User: A tryptophan stands out on a loop of my target, a protein-tyrosine-phosphatase from Janibacter. How does this minibinder meet it?

Target: MSDYRITVVCTGNICRSPMGEWLLRERFEAAGLGHRVVVDSAGTTAWEEGNPADPRTIAAMHRHGHTGDYSNHRARTFDKRRFDDRDLVLAADHGHYTVLRRLAGTREAKDRIRMIRSYDPSGPKGDDLAIADPWYGDDNDFDRTYAEIDAALDGIISHVRHELGE

Starting binder: QNPLTRIRYAAMRFLRFIRDFLKENGASKADARDILEDILEEFERMLDRGETDLDSEFEIEINGRSFTFRFKYRSV

Co-folded model of the target and the binder:
């Protein structure tokens, strides 16, 4: 029975947000919360709609020891109606954050939008919370994306446990 | 498959080709990002105007060298 719903958002939904989706889902499962928390992902644009994740996204997951079959992912555009049934909407960079706030129709929906890296307790100070788009780079850029998301996972899980009264 | 979906696929294939070309020819990551974002913005403008038959040339500069690429798409 799902009690908490999370959507991870980036631009095309083939690099940063599928990686975030998979990492969060696996971490909630490992924490015994897989039956209470639903994680999905979407993009702010339709350019990649229907496409699988970038092969380099999947390769990065495998390089870091994950064994999932990520080939079923299909990119989709974020539908603002999803704010009605999302408890948390995670933005990968400030551009995504700005777009999501513009799409949100109420203060309650806006309050559900957070930057991924805001949950990294050892992360950057101030406004440097963006996860750079790795699409323009190589495997090192995807490894950096992985590390930045991974460093935020415990903070996100702690937040969600608190929201669930655990 | 509707015309917008096919145009988007063709445009993204072209952008991936240009990205790989920029990398192979020594463009910095910052320059590559700027060039590719400019090309994508041009595609966005074309689609916002309702264009479904596209024939555009893109001149890019890499470390002082100029290269020209042509994107051509016809719906029929």
């Amino acid at each position: 029975m799902s009690d908490y719903r999370i959507t991870v958002v980036c631009t095309g939904n083939i690099c940063r947000s599928p990686m975030g989706e998979w990492l969060l889902r696996e971490r909630f499962e490992a924490a015994g919360l897989g039956h209470r928390v639903v994680v999905d992902s979407a993009g702010t644009t339709a350019w990649e709609e229907g496409n699988p994740a970038d092969p380099r996204t999947i390769a990065a997951m495998h390089r870091h020891g994950h064994t999932g079959d990520y080939s079923n992912h299909r990119a989709r555009t974020f539908d603002k109606r999803r704010f009605d049934d999302r408890d948390l909407v995670l933005a990968a960079d400030h551009g995504h954050y700005t777009v999501l706030r513009r799409l949100a129709g109420t203060r309650e929906a806006k309050d559900r939008i957070r930057m991924i890296r805001s949950y990294d307790p050892s992360g950057p100070k101030g406004d440097d919370l963006a996860i750079a788009d790795p699409w323009y780079g190589d495997d090192n850029d995807f490894d950096r994306t992985y590390a930045e998301i991974d460093a935020a996972l415990d903070g996100i899980i702690s937040h969600v446990r608190h929201e669930l009264g655990e | 498959q509707n015309p917008l979906t096919r145009i988007r696929y063709a445009a993204m294939r072209f952008l991936r080709f240009i990205r790989d070309f920029l990398k192979e020819n020594g463009a910095s990551k910052a320059d590559a990002r700027d060039i590719l974002e400019d090309i994508l913005e041009e595609f966005e403008r074309m689609l916002d105007r309702g264009e479904t038959d596209l024939d555009s040339e893109f001149e890019i500069e890499i470390n002082g060298r100029s290269f020209t690429f042509r994107f051509k798409y016809r719906s029929v």

Advisor: That is the target's W47, which lies against both binder helices. The binder also reaches the target's E48 and a second loop bearing W135 and Y136. All structures and binding outcomes here are predictions from modeled interfaces, not measurements.

User: What happens with R8D and L47V?

Advisor: Computed binding goes down sharply. The binder's R8, on helix 1, lies against the target's A46 and W47, and its L47, on helix 2, also touches W47. Shortening both may uncover the ring, and the variant has no reliable placement.

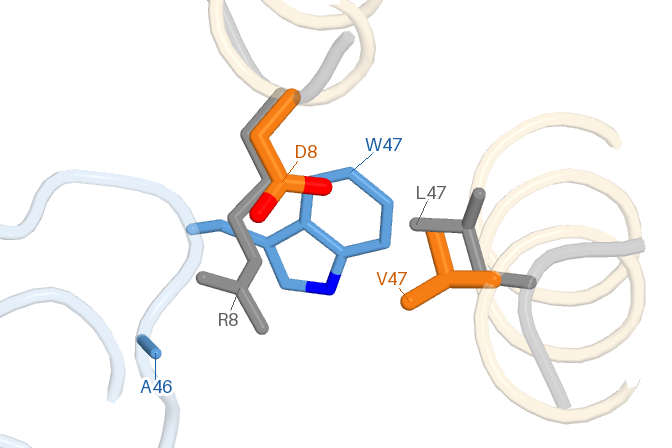
R8D and L47V laid onto the earlier pose near target A46 and W47, with old side chains gray, new ones orange and target residues blue. Only one of the repeated predictions is pictured each time, with dashes for its possible hydrogen bonds; only those that persist from model to model count as bonds in the text.

User: And R16Q, on helix 1?

Advisor: It ranks lower. Arginine forms a salt bridge with the target's E48 and rests against W135. Neutral glutamine loses the bridge and only grazes W135, suggesting that both charge and reach matter.

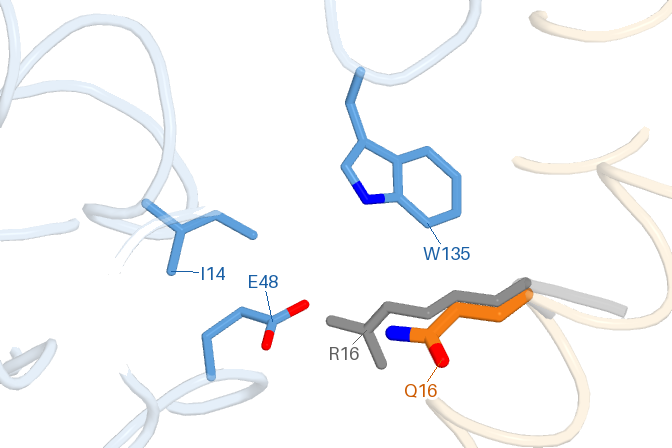
R16Q with target I14, E48 and W135.

User: What about E44M, on helix 2?

Advisor: This variant ranks far lower and cannot be docked with confidence. Glutamate both touches the target's W47 and hydrogen-bonds to it. Methionine offers similar length but is a poor acceptor for the ring's NH, which probably explains the drop.

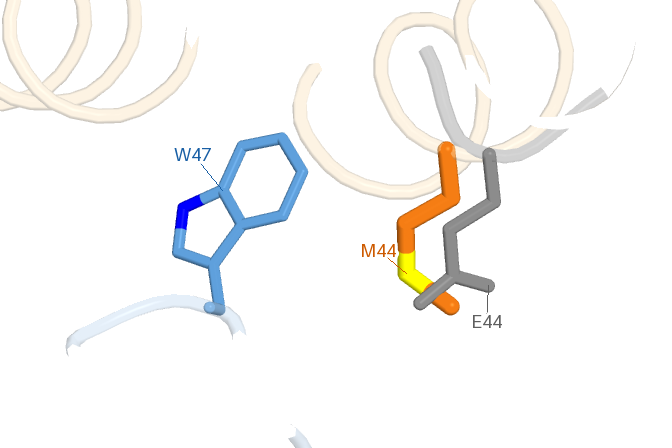
E44M with target W47.

User: How do R19K and E44K fare together?

Advisor: Computed binding goes down steeply, leaving the pose uncertain. The binder's R19 leans on the target's W135 and hydrogen-bonds to its backbone. Lysine may copy that poorly, and at 44 it cannot accept a hydrogen bond from W47. Either swap could be responsible.

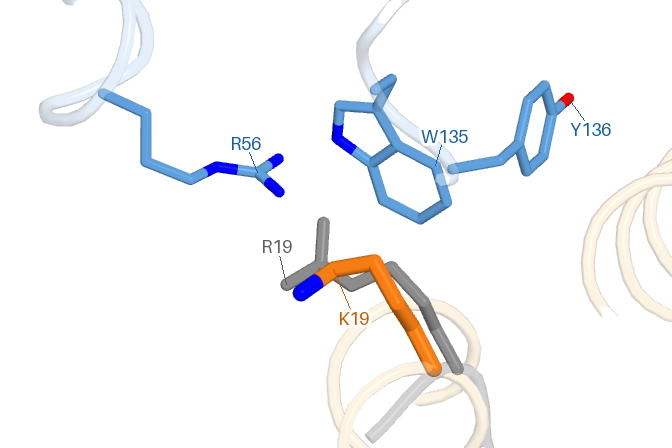
R19K with target R56, W135 and Y136.

User: Suppose helix 2 takes L40E and E44L.

Advisor: That ranks much lower, without a dependable pose. Both original residues touch the target's W47. The swaps put a charge where leucine covers the ring and remove its hydrogen-bond partner, so each may be a mismatch.

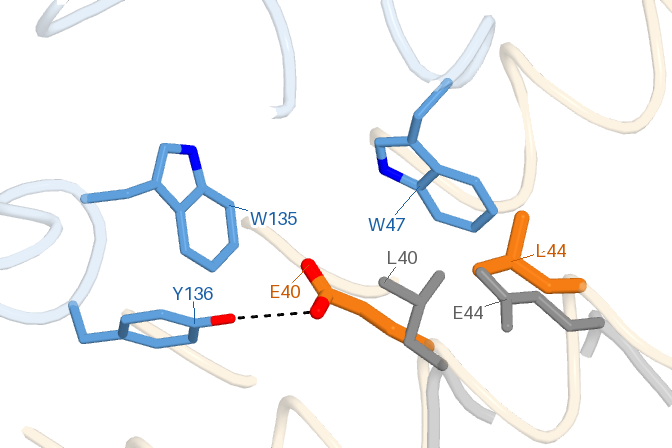
L40E and E44L with target W47, W135 and Y136.

User: What does R33K do?

Advisor: Computed binding goes up, making this the best design so far. On helix 2, arginine and lysine both rest against the target's Y136 and carry the same charge, so the contacts don't explain the gain.

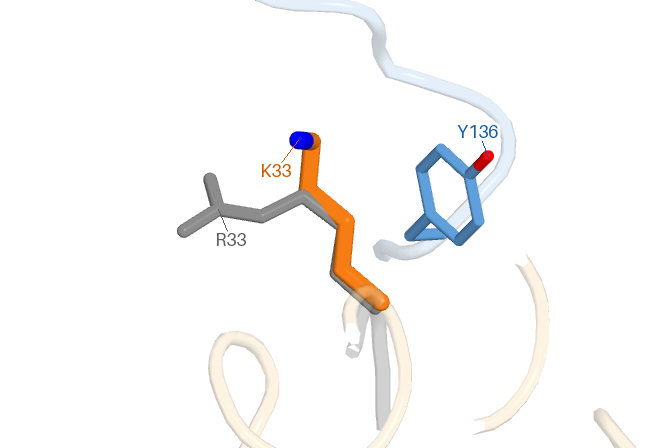
R33K with target Y136.

User: With K33 kept, what about R19W and L47E?

Advisor: The pair ranks far lower, and no convincing pose emerges. A bulky ring replaces the arginine beside the target's W135, while a charge replaces the leucine against W47. Crowding or the cost of burying that charge could be to blame.

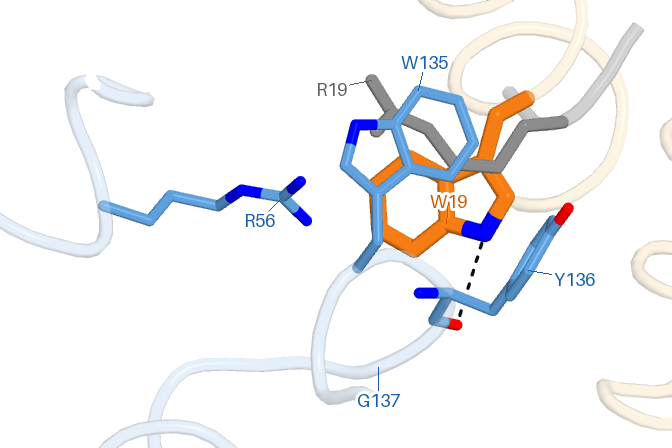
R19W with target R56, W135, Y136 and G137.

User: And R16N with E44F?

Advisor: Computed binding goes down heavily, with no trustworthy placement. Asparagine cannot keep the salt bridge to the target's E48, and phenylalanine lacks an oxygen to bond with W47. Both losses echo the earlier single swaps at these positions.

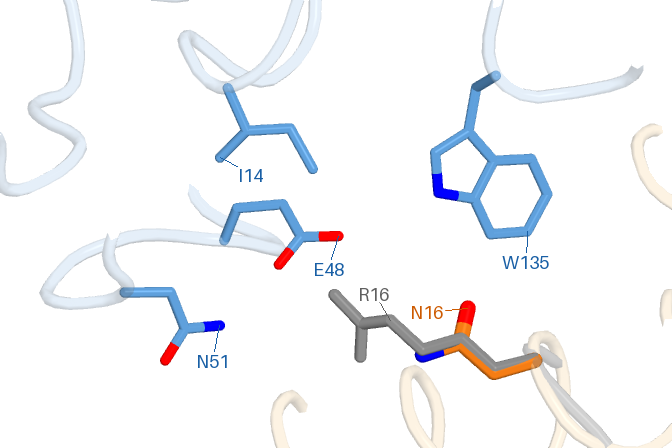
R16N laid onto the earlier pose, with target I14, E48, N51 and W135.

User: How about R8W plus K29A?

Advisor: This ranks well below the best design so far, its pose unresolved. Rigid tryptophan may not fit where flexible arginine meets the target's A46 and W47. Alanine also removes helix 2's salt bridge to the target's D141, so the cause is ambiguous.

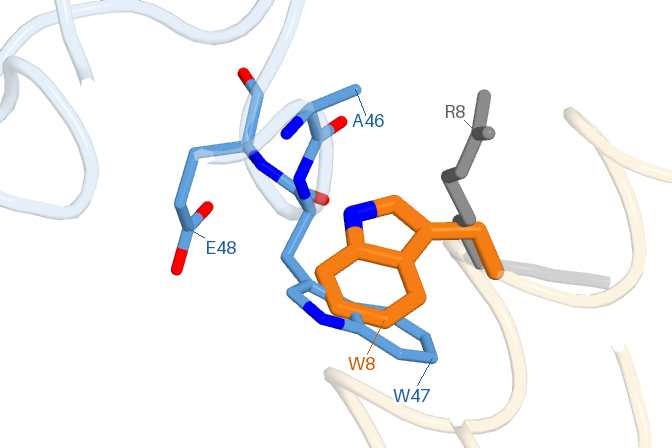
R8W laid onto the earlier pose, with target A46, W47 and E48.

User: What comes of A32K and E44Q?

Advisor: The variant ranks higher, and both swaps carry forward. On helix 2, A32 has no lasting target contact, whereas lysine reaches the backbone of the target's Y136 with a hydrogen bond. Glutamine at 44 keeps both the contact and the hydrogen bond with W47, suggesting that an acceptor matters there more than a negative charge.

The binder's L15 also meets the target's W135, and its K29 now sits near the target's like-charged R144. Neither swap can take the credit alone.

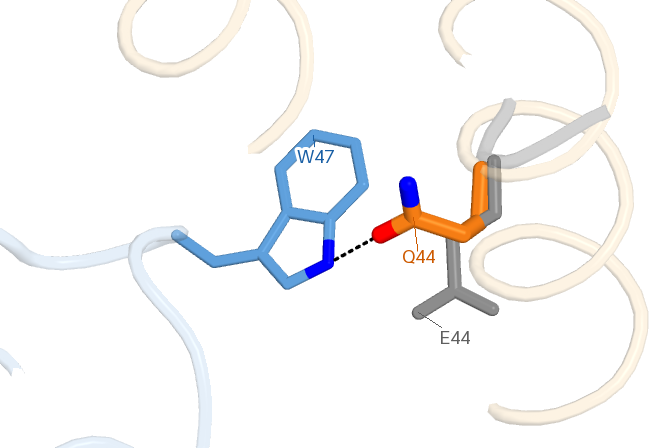
E44Q with target W47.

User: From there, what about K29L and K32N?

Advisor: Computed binding goes down. Leucine escapes the target's R144 and touches Y136, but gives up the salt bridge to D141. The shorter asparagine loses the backbone hydrogen bond and merely brushes Y136. The binder's K23 gains a bond to the backbone of the target's G137, though close to the positive R56. The lost lysine contacts apparently outweigh the gains.

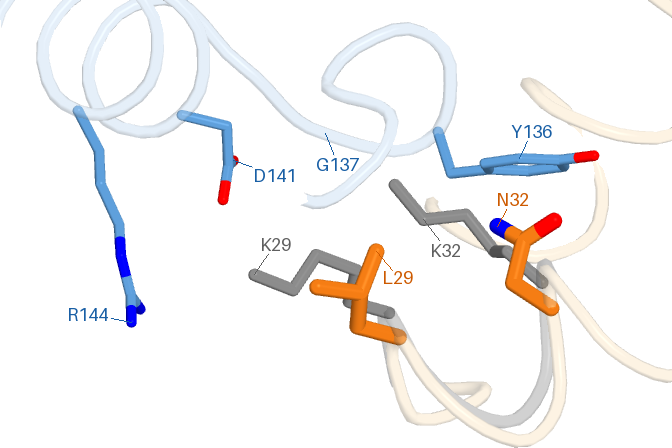
K29L and K32N with target Y136, G137, D141 and R144.

User: And F43K with Q44F?

Advisor: They rank far lower, and the model cannot settle on a pose. The binder's F43 lies against the target's W47 on helix 2. Lysine trades that aromatic surface for a charge, while phenylalanine at 44 again removes the acceptor.

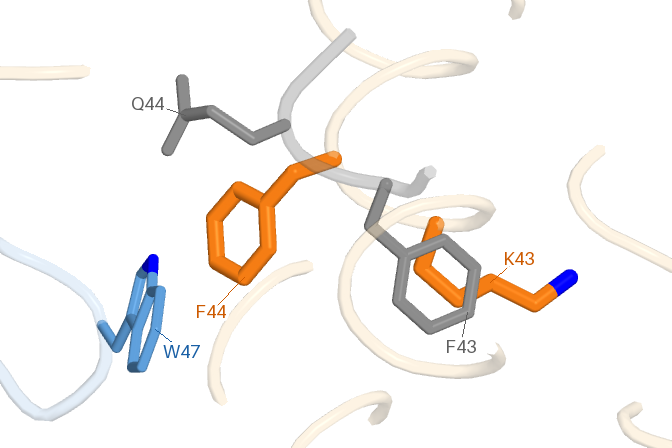
F43K and Q44F with target W47.

User: What if the swaps are R8E and F43V?

Advisor: Down goes computed binding, by a wide margin and with the placement in doubt. Both original side chains touch the target's W47. Valine probably covers less of it, and glutamate may be repelled by the target's nearby E49.

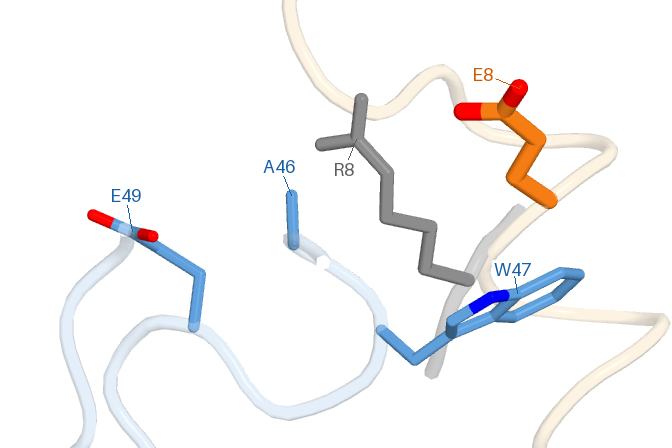
R8E with target A46, W47 and E49.

User: How do Y9N and R19G compare, both on helix 1?

Advisor: The variant ranks lower. Asparagine gains a hydrogen bond to the target's N51, which tyrosine only skims. Glycine, however, loses arginine's contact and backbone bond with the target's W135, and may loosen the helix. Those costs seem to dominate, even though R19 no longer sits by the target's like-charged R56 and K29 is no longer near its R144.

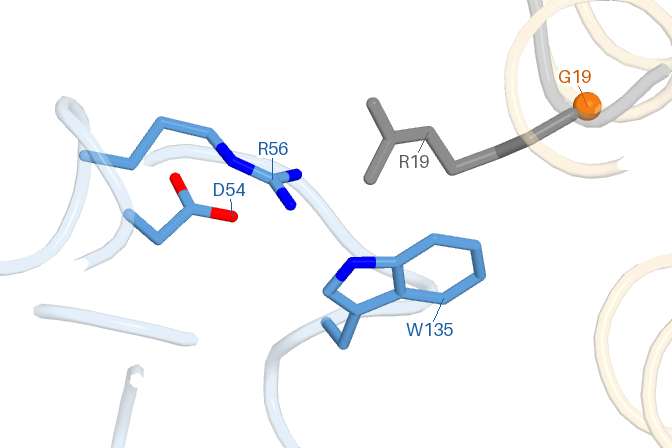
R19G with target D54, R56 and W135.

User: What about A11V and L22M, on the same helix?

Advisor: Computed binding goes up, and both are kept. Alanine already touches the target's W47, and the larger valine may fill that space better. Neither leucine nor methionine at 22 holds a steady target contact, and the binder's L15 loses touch with the target's W135. The source of the gain remains uncertain.

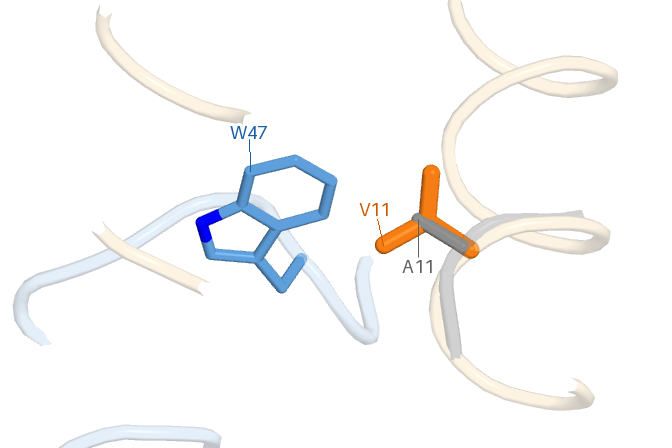
A11V with target W47.

User: Which design is best overall?

Advisor: The one carrying A11V, L22M, A32K, R33K and E44Q. It ranks far higher than the start and has a confidently predicted interface, where its R8 also forms a salt bridge with the target's E49.

Final binder: QNPLTRIRYAVMRFLRFIRDFMKENGASKADKKDILEDILEEFQRMLDRGETDLDSEFEIEINGRSFTFRFKYRSV

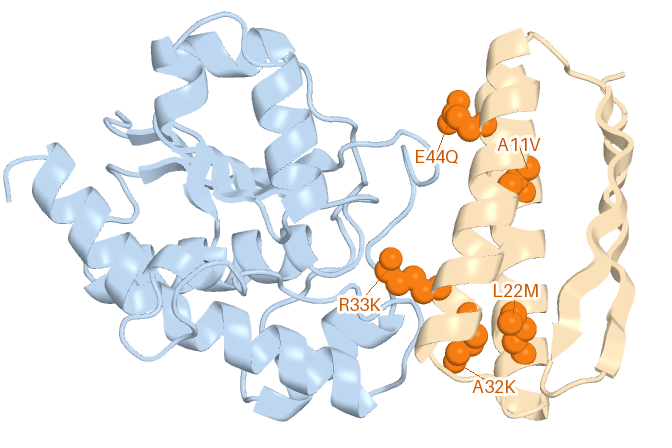
The final complex, with the target pale blue, the binder pale orange and the changed side chains as orange spheres.

User: So what does this target want from a binder?

Advisor: The predictions favor enclosing the target's W47 with nonpolar binder residues V11, M12, L40, F43 and L47, along with the long side chain of R8. Position 44 should offer that ring a hydrogen-bond acceptor, as glutamine or glutamate does.

Around that core, they favor long, positive side chains: R8 for the target's E49, R16 for E48 and K29 for D141. On the target's second loop, R19 and K32 bond to the backbone of W135 and Y136, while K33 and L36 rest against Y136.

They disfavor a nonpolar residue at 44, charges at 40, 43 or 47, acids at 8, and shortening the residues that make salt bridges or backbone bonds. The evidence is clearest at 16, 33 and 44, where single swaps isolate the effect; elsewhere it rests on paired swaps or modeled contacts.